A valine on one strand of the target, a glyoxalase-like domain containing protein from Bacillota, lies cradled by the CDR2 loop of the starting nanobody. CDR1 follows that strand into the next loop, while CDR3 reaches a tryptophan and a nearby helix.

Target sequence: MILVKQLTPNLMVNNVNETVNFYQNTLGFELVMSVPQEGIFNWAMVQWGQVSLMFQERENIIAEYPRLKDTPLGGGLTFYIKVDDVNSLYKKINQQVNIVFDLHNTFYGGTEFAIEDINGFILTFAGDNEANV

Starting nanobody: QVQLVESGGGLVQAGGSLRLSCAASGYTENIVIMGWFRQAPGKEREGVAAMSSTGVLTLYADSVKGRFTISRDKGKNTVYLQMDSLKPEDTATYYCAAVELEGGRRFSLHWGQGTQVTVSS

Folding the sequences together gives this model.
């Protein structure tokens, strides 16, 4: 039997340092490691609770995966992130981010909102409680 | 090239303490994780503790949780292993290891020469 252990998305970005700053200082992620350790990063990993993301500079990742050359940043996927208190997160960040779907209740009993990060990636944050509008 | 130099090993009675250190030198800019492995005679090398370059992520083997603590100097590639409540089962050669990353997926593992820890009953 093969056990899958973990998935960590690696995002192609224009500027790793600026992306880390947004995820860390606007959203609440923490920088776990980077290459190089200081200066201009080619790659970094950030973490918040059980959620980890990696960022890699466009030209650096294209050297590994040339098919990404014509792929626009932020395209082709979105992220759905479960949080324990989506209302508090919304109140904390909503005026600092580009909201693409405002806070609302879903037909299946959840509450969510979605943002666009500085690279065009869409993140939906979702919880189980009704929205406090 | 990365070089790793361990120090702090020795002989100690059960229940005692030791502190190991590992200094990385050379081209250290791409080290993302440093940590400790150990190998007792006749056994396979096993992971003991590891820490990411920012210190945010730490990992411990179950056999050492609560007794061993990994730490690092900020701004230096030096990690420490504080070993408390030592048991004879902790007797091993302790190796520093560093994980270097090139690009997004090419990991290289570097090893120190090892330092002996002997815990007498």
């Amino acid at each position: 039997m093969i056990l899958v252990k973990q998935l960590t998305p690696n995002l192609m970005v224009n500027n790793v340092n600026e992306t880390v700053n947004f995820y860390q200082n606007t959203l609440g992620f923490e920088l776990v490691m980077s290459v190089p350790q200081e200066g201009i990063f080619n790659w970094a990993m950030v973490q918040w609770g059980q959620v980890s993301l990696m960022f890699q500079e466009r030209e650096n990742i294209i050297a590994e995966y040339p098919r990404l050359k014509d792929t626009p940043l932020g395209g082709g996927l979105t992220f759905y992130i479960k949080v324990d208190d989506v209302n508090s997160l919304y109140k904390k960040i909503n005026q600092q981010v580009n909201i693409v779907f405002d806070l609302h209740n879903t037909f299946y009993g959840g509450t969510e909102f979605a943002i666009e990060d500085i690279n065009g990636f869409i993140l939906t944050f979702a919880g189980d409680n009704e929205a406090n509008v | 090239q990365v070089q790793l130099v361990e120090s702090g090993g020795g002989l100690v009675q059960a229940g005692g303490s030791l502190r190991l250190s590992c200094a990385a030198s050379g081209y250290t800019e791409n080290i993302v994780i440093m940590g400790w492995f150990r190998q007792a005679p006749g056994k396979e090398r096993e992971g003991v503790a590891a820490m990411s370059s920012t210190g945010v992520l730490t990992l411990y083997a179950d056999s050492v949780k609560g007794r061993f603590t990994i730490s690092r100097d900020k701004g230096k590639n030096t990690v420490y292993l504080q070993m408390d409540s030592l048991k004879p089962e902790d007797t091993a050669t302790y190796y520093c290891a560093a994980v270097e990353l090139e690009g997004g997926r090419r990991f290289s593992l570097h090893w120190g020469q090892g330092t002996q820890v002997t815990v007498s009953s």

All structures and binding outcomes here are computed, not measured. Residues are numbered sequentially along each chain, without an antibody numbering scheme, and the cradled valine is target V32. Each design mutates the template, meaning the best binder so far.

## Design 1: G104→S

G104, in CDR3, hydrogen-bonds to target E64 through its backbone. On the modelled evidence, G104→S is a gain for binding, and this design becomes the template. Serine keeps the backbone bond and adds side-chain hydrogen bonds to target Q56 and E64, so its small hydroxyl probably suits this polar patch.

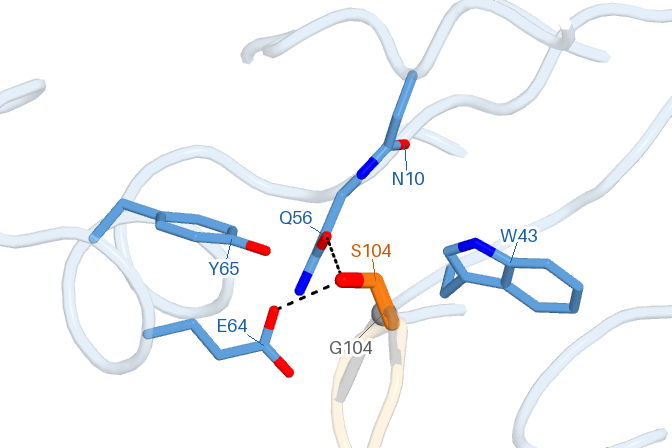
G104→S is shown with target N10, W43, Q56, E64 and Y65, with the old residue in gray, the new in orange and the target in blue. Each close-up shows one of several predicted models, with close polar atoms joined by dashes; the text counts only contacts that most of the models share.

## Design 2: T28→N and S52→Y

The backbone of T28 bonds to target Q37, while S52 rests against target V32 and bonds to its backbone. With both mutations, the binder is predicted to fall far short of the template. No reliable pose emerges. Tyrosine may be too large to sit so near the strand, although the two effects cannot be separated.

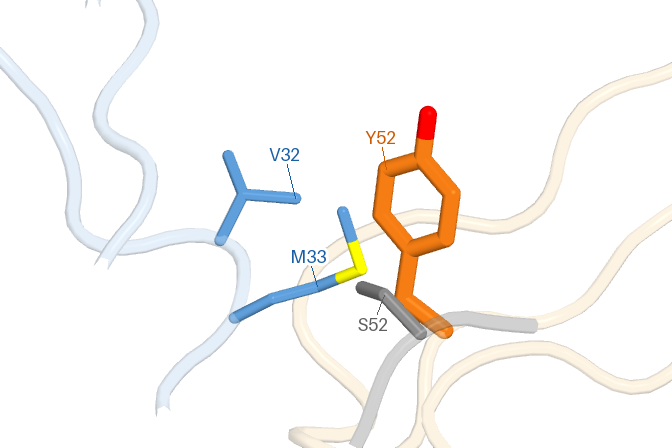
S52→Y is shown with target V32 and M33.

## Design 3: T54→S

T54, in CDR2, lies against target L31 and V32 and hydrogen-bonds to their backbone. Modelling suggests that the binder loses affinity upon T54→S. Serine preserves the hydrogen bonds but gives up the packing against L31, which implies that the threonine methyl group contributes.

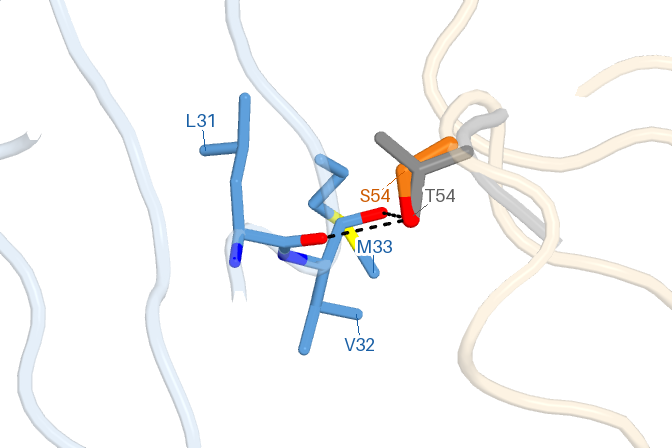
T54→S appears beside target L31, V32 and M33.

## Design 4: L57→R and E102→R

Here arginines replace L57, which contacts target V32, and E102, which only grazes target E64. Predicted binding is essentially unaffected, and the template stands. R57 still meets V32, probably through its aliphatic stem, and adds a hydrogen bond to target Q47 without evident benefit. R102 remains peripheral.

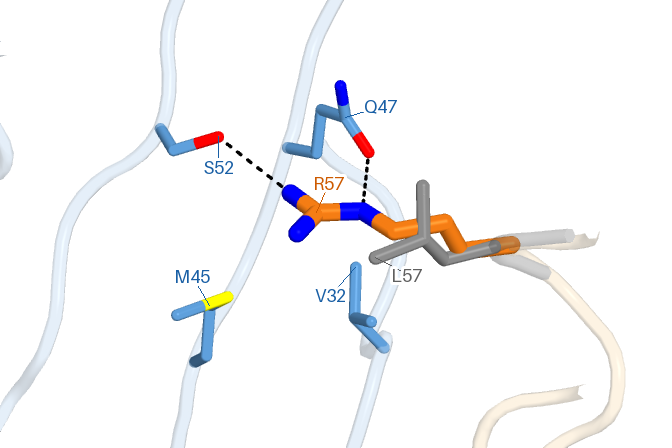
L57→R is shown with target residues V32, M45, Q47 and S52.

## Design 5: V56→A and S108→T

V56 sits against target E30 and V32, whereas S108, in CDR3, has no lasting target contact. The pair of mutations is a predicted gain for binding, and both enter the template. A56 touches the same residues as valine did, and T108 finds no steady partner, so the contacts do not explain the improvement.

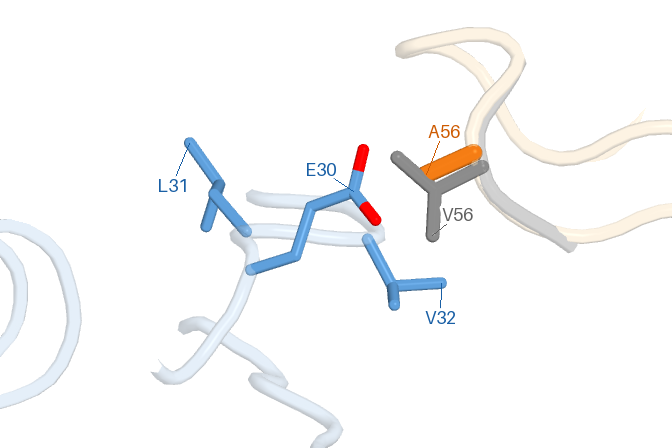
V56→A appears beside target E30, L31 and V32.

## Design 6: T54→I and L57→F

T54 bonds to the backbone of target L31 and V32, and L57 leans on V32. The doubly mutated binder underperforms the template in the model by a wide margin. I54 touches target L31, V32 and M33 without hydrogen bonding, and F57 contacts M33 instead of V32. Loss of the hydroxyl is a plausible cause, though the bulky ring may share the blame.

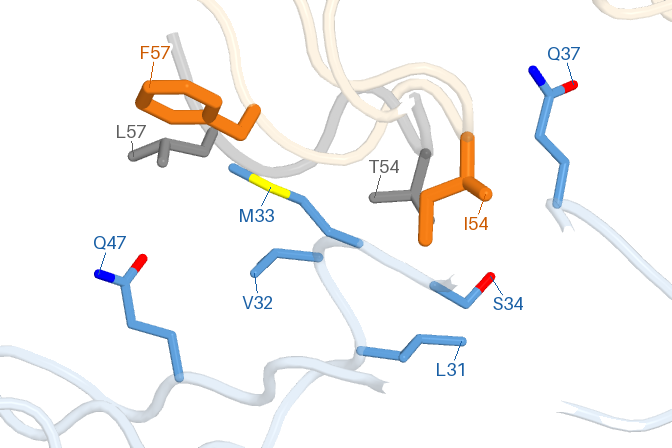
T54→I and L57→F are shown with target L31, V32, M33, S34, Q37 and Q47.

## Design 7: A56→E and L57→S

A56 contacts target E30 and V32, and L57 also meets V32. Modelling suggests that the binder loses affinity upon these mutations. Both new residues still reach V32, but E56 brings a negative charge close to E30. Repulsion is a likely reason, perhaps compounded by serine's smaller nonpolar surface.

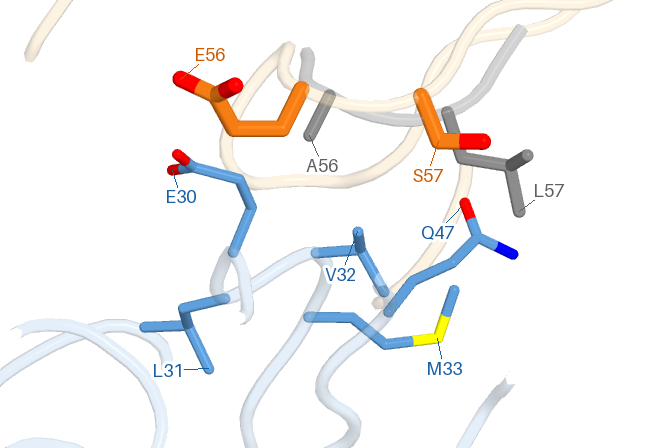
A56→E and L57→S appear beside target E30, L31, V32, M33 and Q47.

## Design 8: L57→R and E102→R

Here the arginine pair is examined on the newer template, where L57 still lies against target V32 and E102 skims target E64. Computed binding is again about the same, and neither mutation is kept. R57 contacts V32, hydrogen-bonds to target Q47 and now forms a salt bridge with target E30, while R102 stays marginal. The cost of desolvating these polar groups may cancel their benefit.

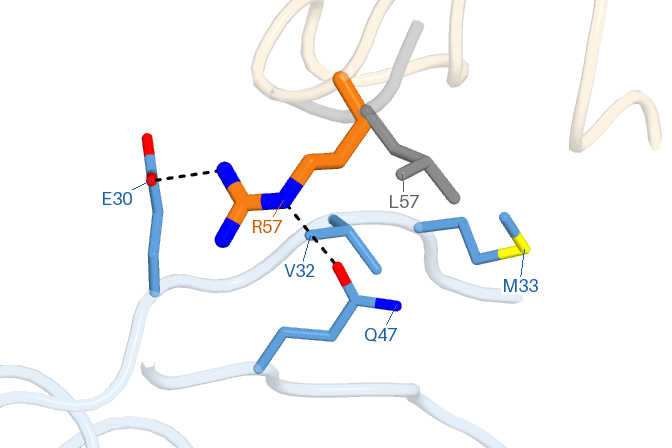
L57→R is shown with target E30, V32, M33 and Q47.

## Design 9: T58→I

T58, in CDR2, makes no persistent contact with the target. By prediction, T58→I is a loss for binding. Isoleucine makes none either, so the contacts offer no explanation, although an effect on loop shape is possible.

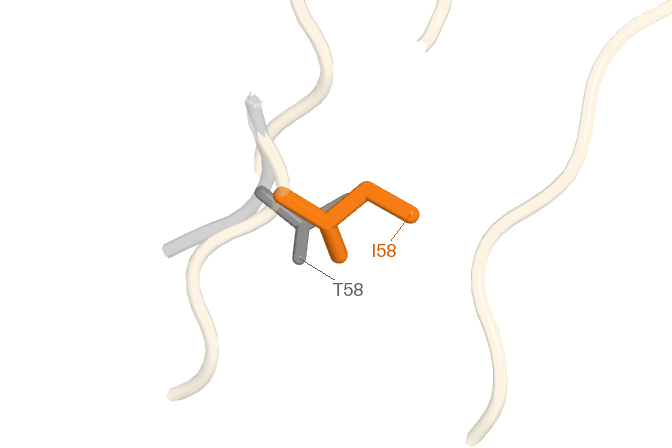
T58→I is shown with no target residue near enough to draw.

## Design 10: V32→I and S104→T

The binder's own V32, in CDR1, rests on target M33, and S104 bonds to target Q56 and E64. With both mutations, the binder is expected to underperform the template. I32 keeps the M33 contact. T104 touches E64 and bonds to it through its side chain, but loses the backbone bond and the link to Q56. Binder R105 leaves target Y65 and gains a salt bridge with E64. The added methyl at 104 may unsettle CDR3, though I32 could also contribute.

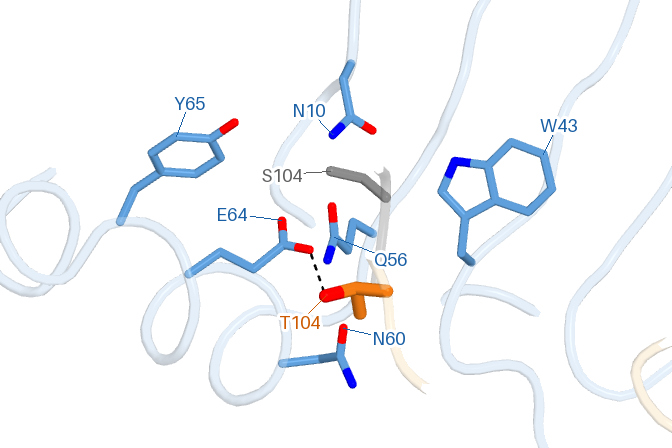
S104→T appears among target N10, W43, Q56, N60, E64 and Y65.

## Design 11: S52→R

Binder S52 fits against target V32 and hydrogen-bonds to its backbone. Modelling suggests a large loss of affinity upon S52→R, and the binder can no longer be placed with confidence. Like the earlier design containing tyrosine here, this single mutation points to a space that admits only a small side chain.

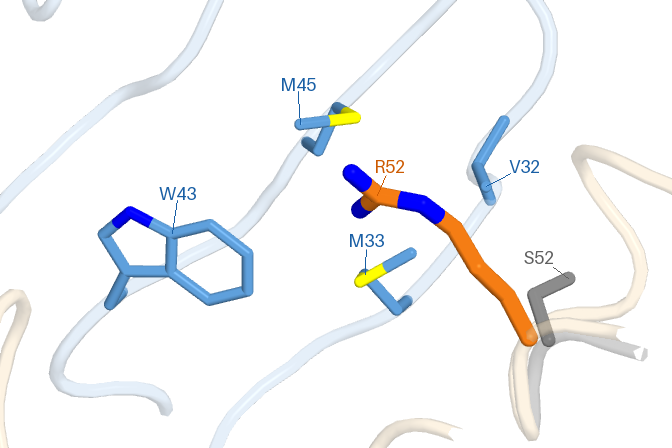
S52→R is laid onto the template's pose, beside target V32, M33, W43 and M45.

## Design 12: T54→I and L101→Y

Here the mutations fall on T54, bonded to the backbone of target L31 and V32, and on L101, which lies against target V35 and W43. Predicted binding is greatly diminished, and the pose is too uncertain to assign contacts. Both designs containing I54 fare very poorly, consistent with a need for the hydroxyl, although neither isolates that mutation.

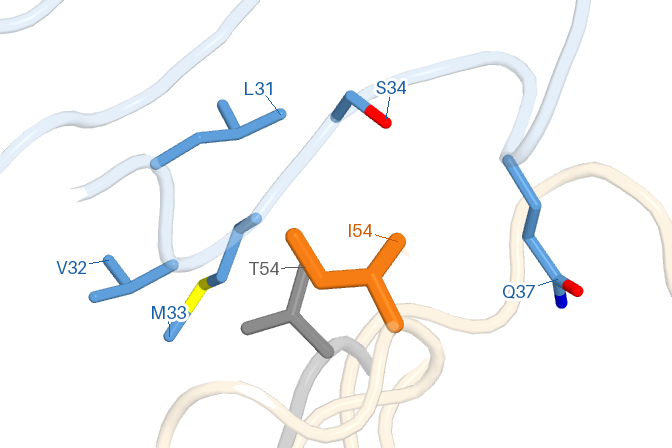
T54→I is shown with target L31, V32, M33, S34 and Q37.

## Design 13: E29→S and L109→Y

E29, in CDR1, touches target P36 and shares a backbone hydrogen bond with target Q37, while L109, in CDR3, has no stable target contact. In the model, these mutations are a gain for binding, and both join the template. S29 keeps the backbone bond but no longer meets P36, and Y109 gains no steady contact. No new interaction explains the gain, and neither mutation can be credited alone.

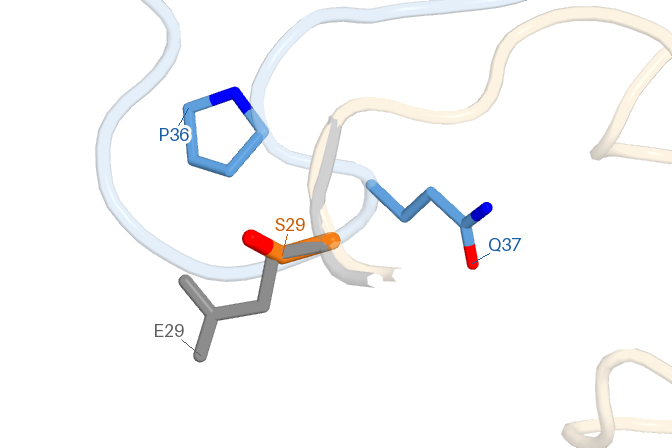
E29→S appears beside target P36 and Q37.

## Design 14: S29→F and S104→G

S29 holds target Q37 through its backbone, and S104 bonds to target E64 through both backbone and side chain. The mutated binder is predicted to underperform the template. Both backbone bonds survive, but glycine cannot supply the side-chain bond. That loss is a likely cause, since it reverses the first design, though an effect of F29 is not excluded.

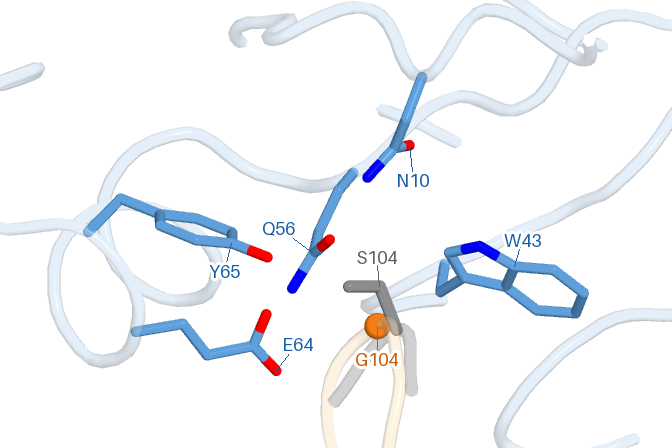
S104→G is shown with target N10, W43, Q56, E64 and Y65.

## Design 15: L101→Y

L101, in CDR3, covers the nonpolar surface of target V35 and W43. Modelling suggests that the binder loses affinity upon L101→Y. Tyrosine reaches the same pair, but binder S104 now presses against target E64, and binder R105 loses its packing against target Y65. The larger ring probably shifts the loop.

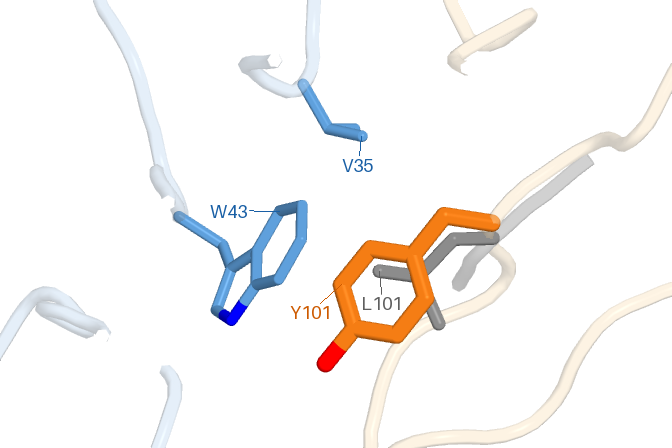
L101→Y appears beside target V35 and W43.

## The resulting interface

The best binder overall is design 13, which carries E29→S, V56→A, G104→S, S108→T and L109→Y. It is predicted to bind far better than the starting nanobody, and its interface is modelled with confidence.

Final sequence: QVQLVESGGGLVQAGGSLRLSCAASGYTSNIVIMGWFRQAPGKEREGVAAMSSTGALTLYADSVKGRFTISRDKGKNTVYLQMDSLKPEDTATYYCAAVELEGSRRFTYHWGQGTQVTVSS

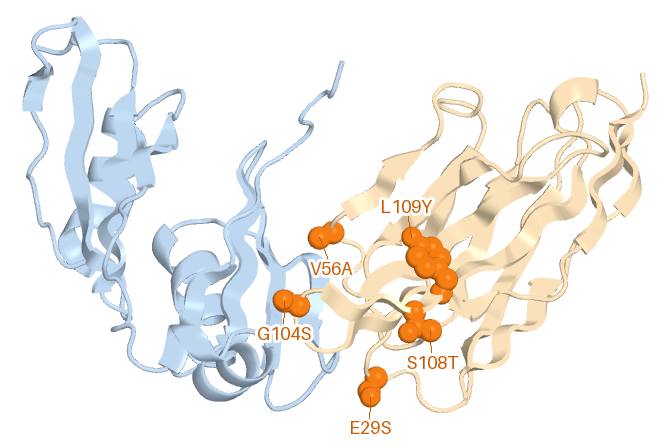
The final complex is shown with the target in pale blue, the binder in pale orange and the side chains that differ from the start as orange spheres.

The predictions favor a binder whose CDR2 fits closely against the strand around target V32. This means a small serine at 52 to bond to the target backbone, and a threonine at 54 to supply both hydroxyl and methyl. Alanine suits position 56, leucine or arginine serves at 57, and threonine is preferred to isoleucine at 58. In CDR3, they favor leucine at 101 against target V35 and W43, and serine at 104 beside target E64, with R105 resting on target Y65. CDR1 covers target M33 with aliphatic residues at 32 and 33 and holds target Q37 through backbone bonds.

The predictions disfavor bulk at binder position 52 and tyrosine at 101. Less certainly, because the mutations come in pairs, they also disfavor losing the hydroxyl at 54, placing an acid at 56 near target E30, and branching at 104.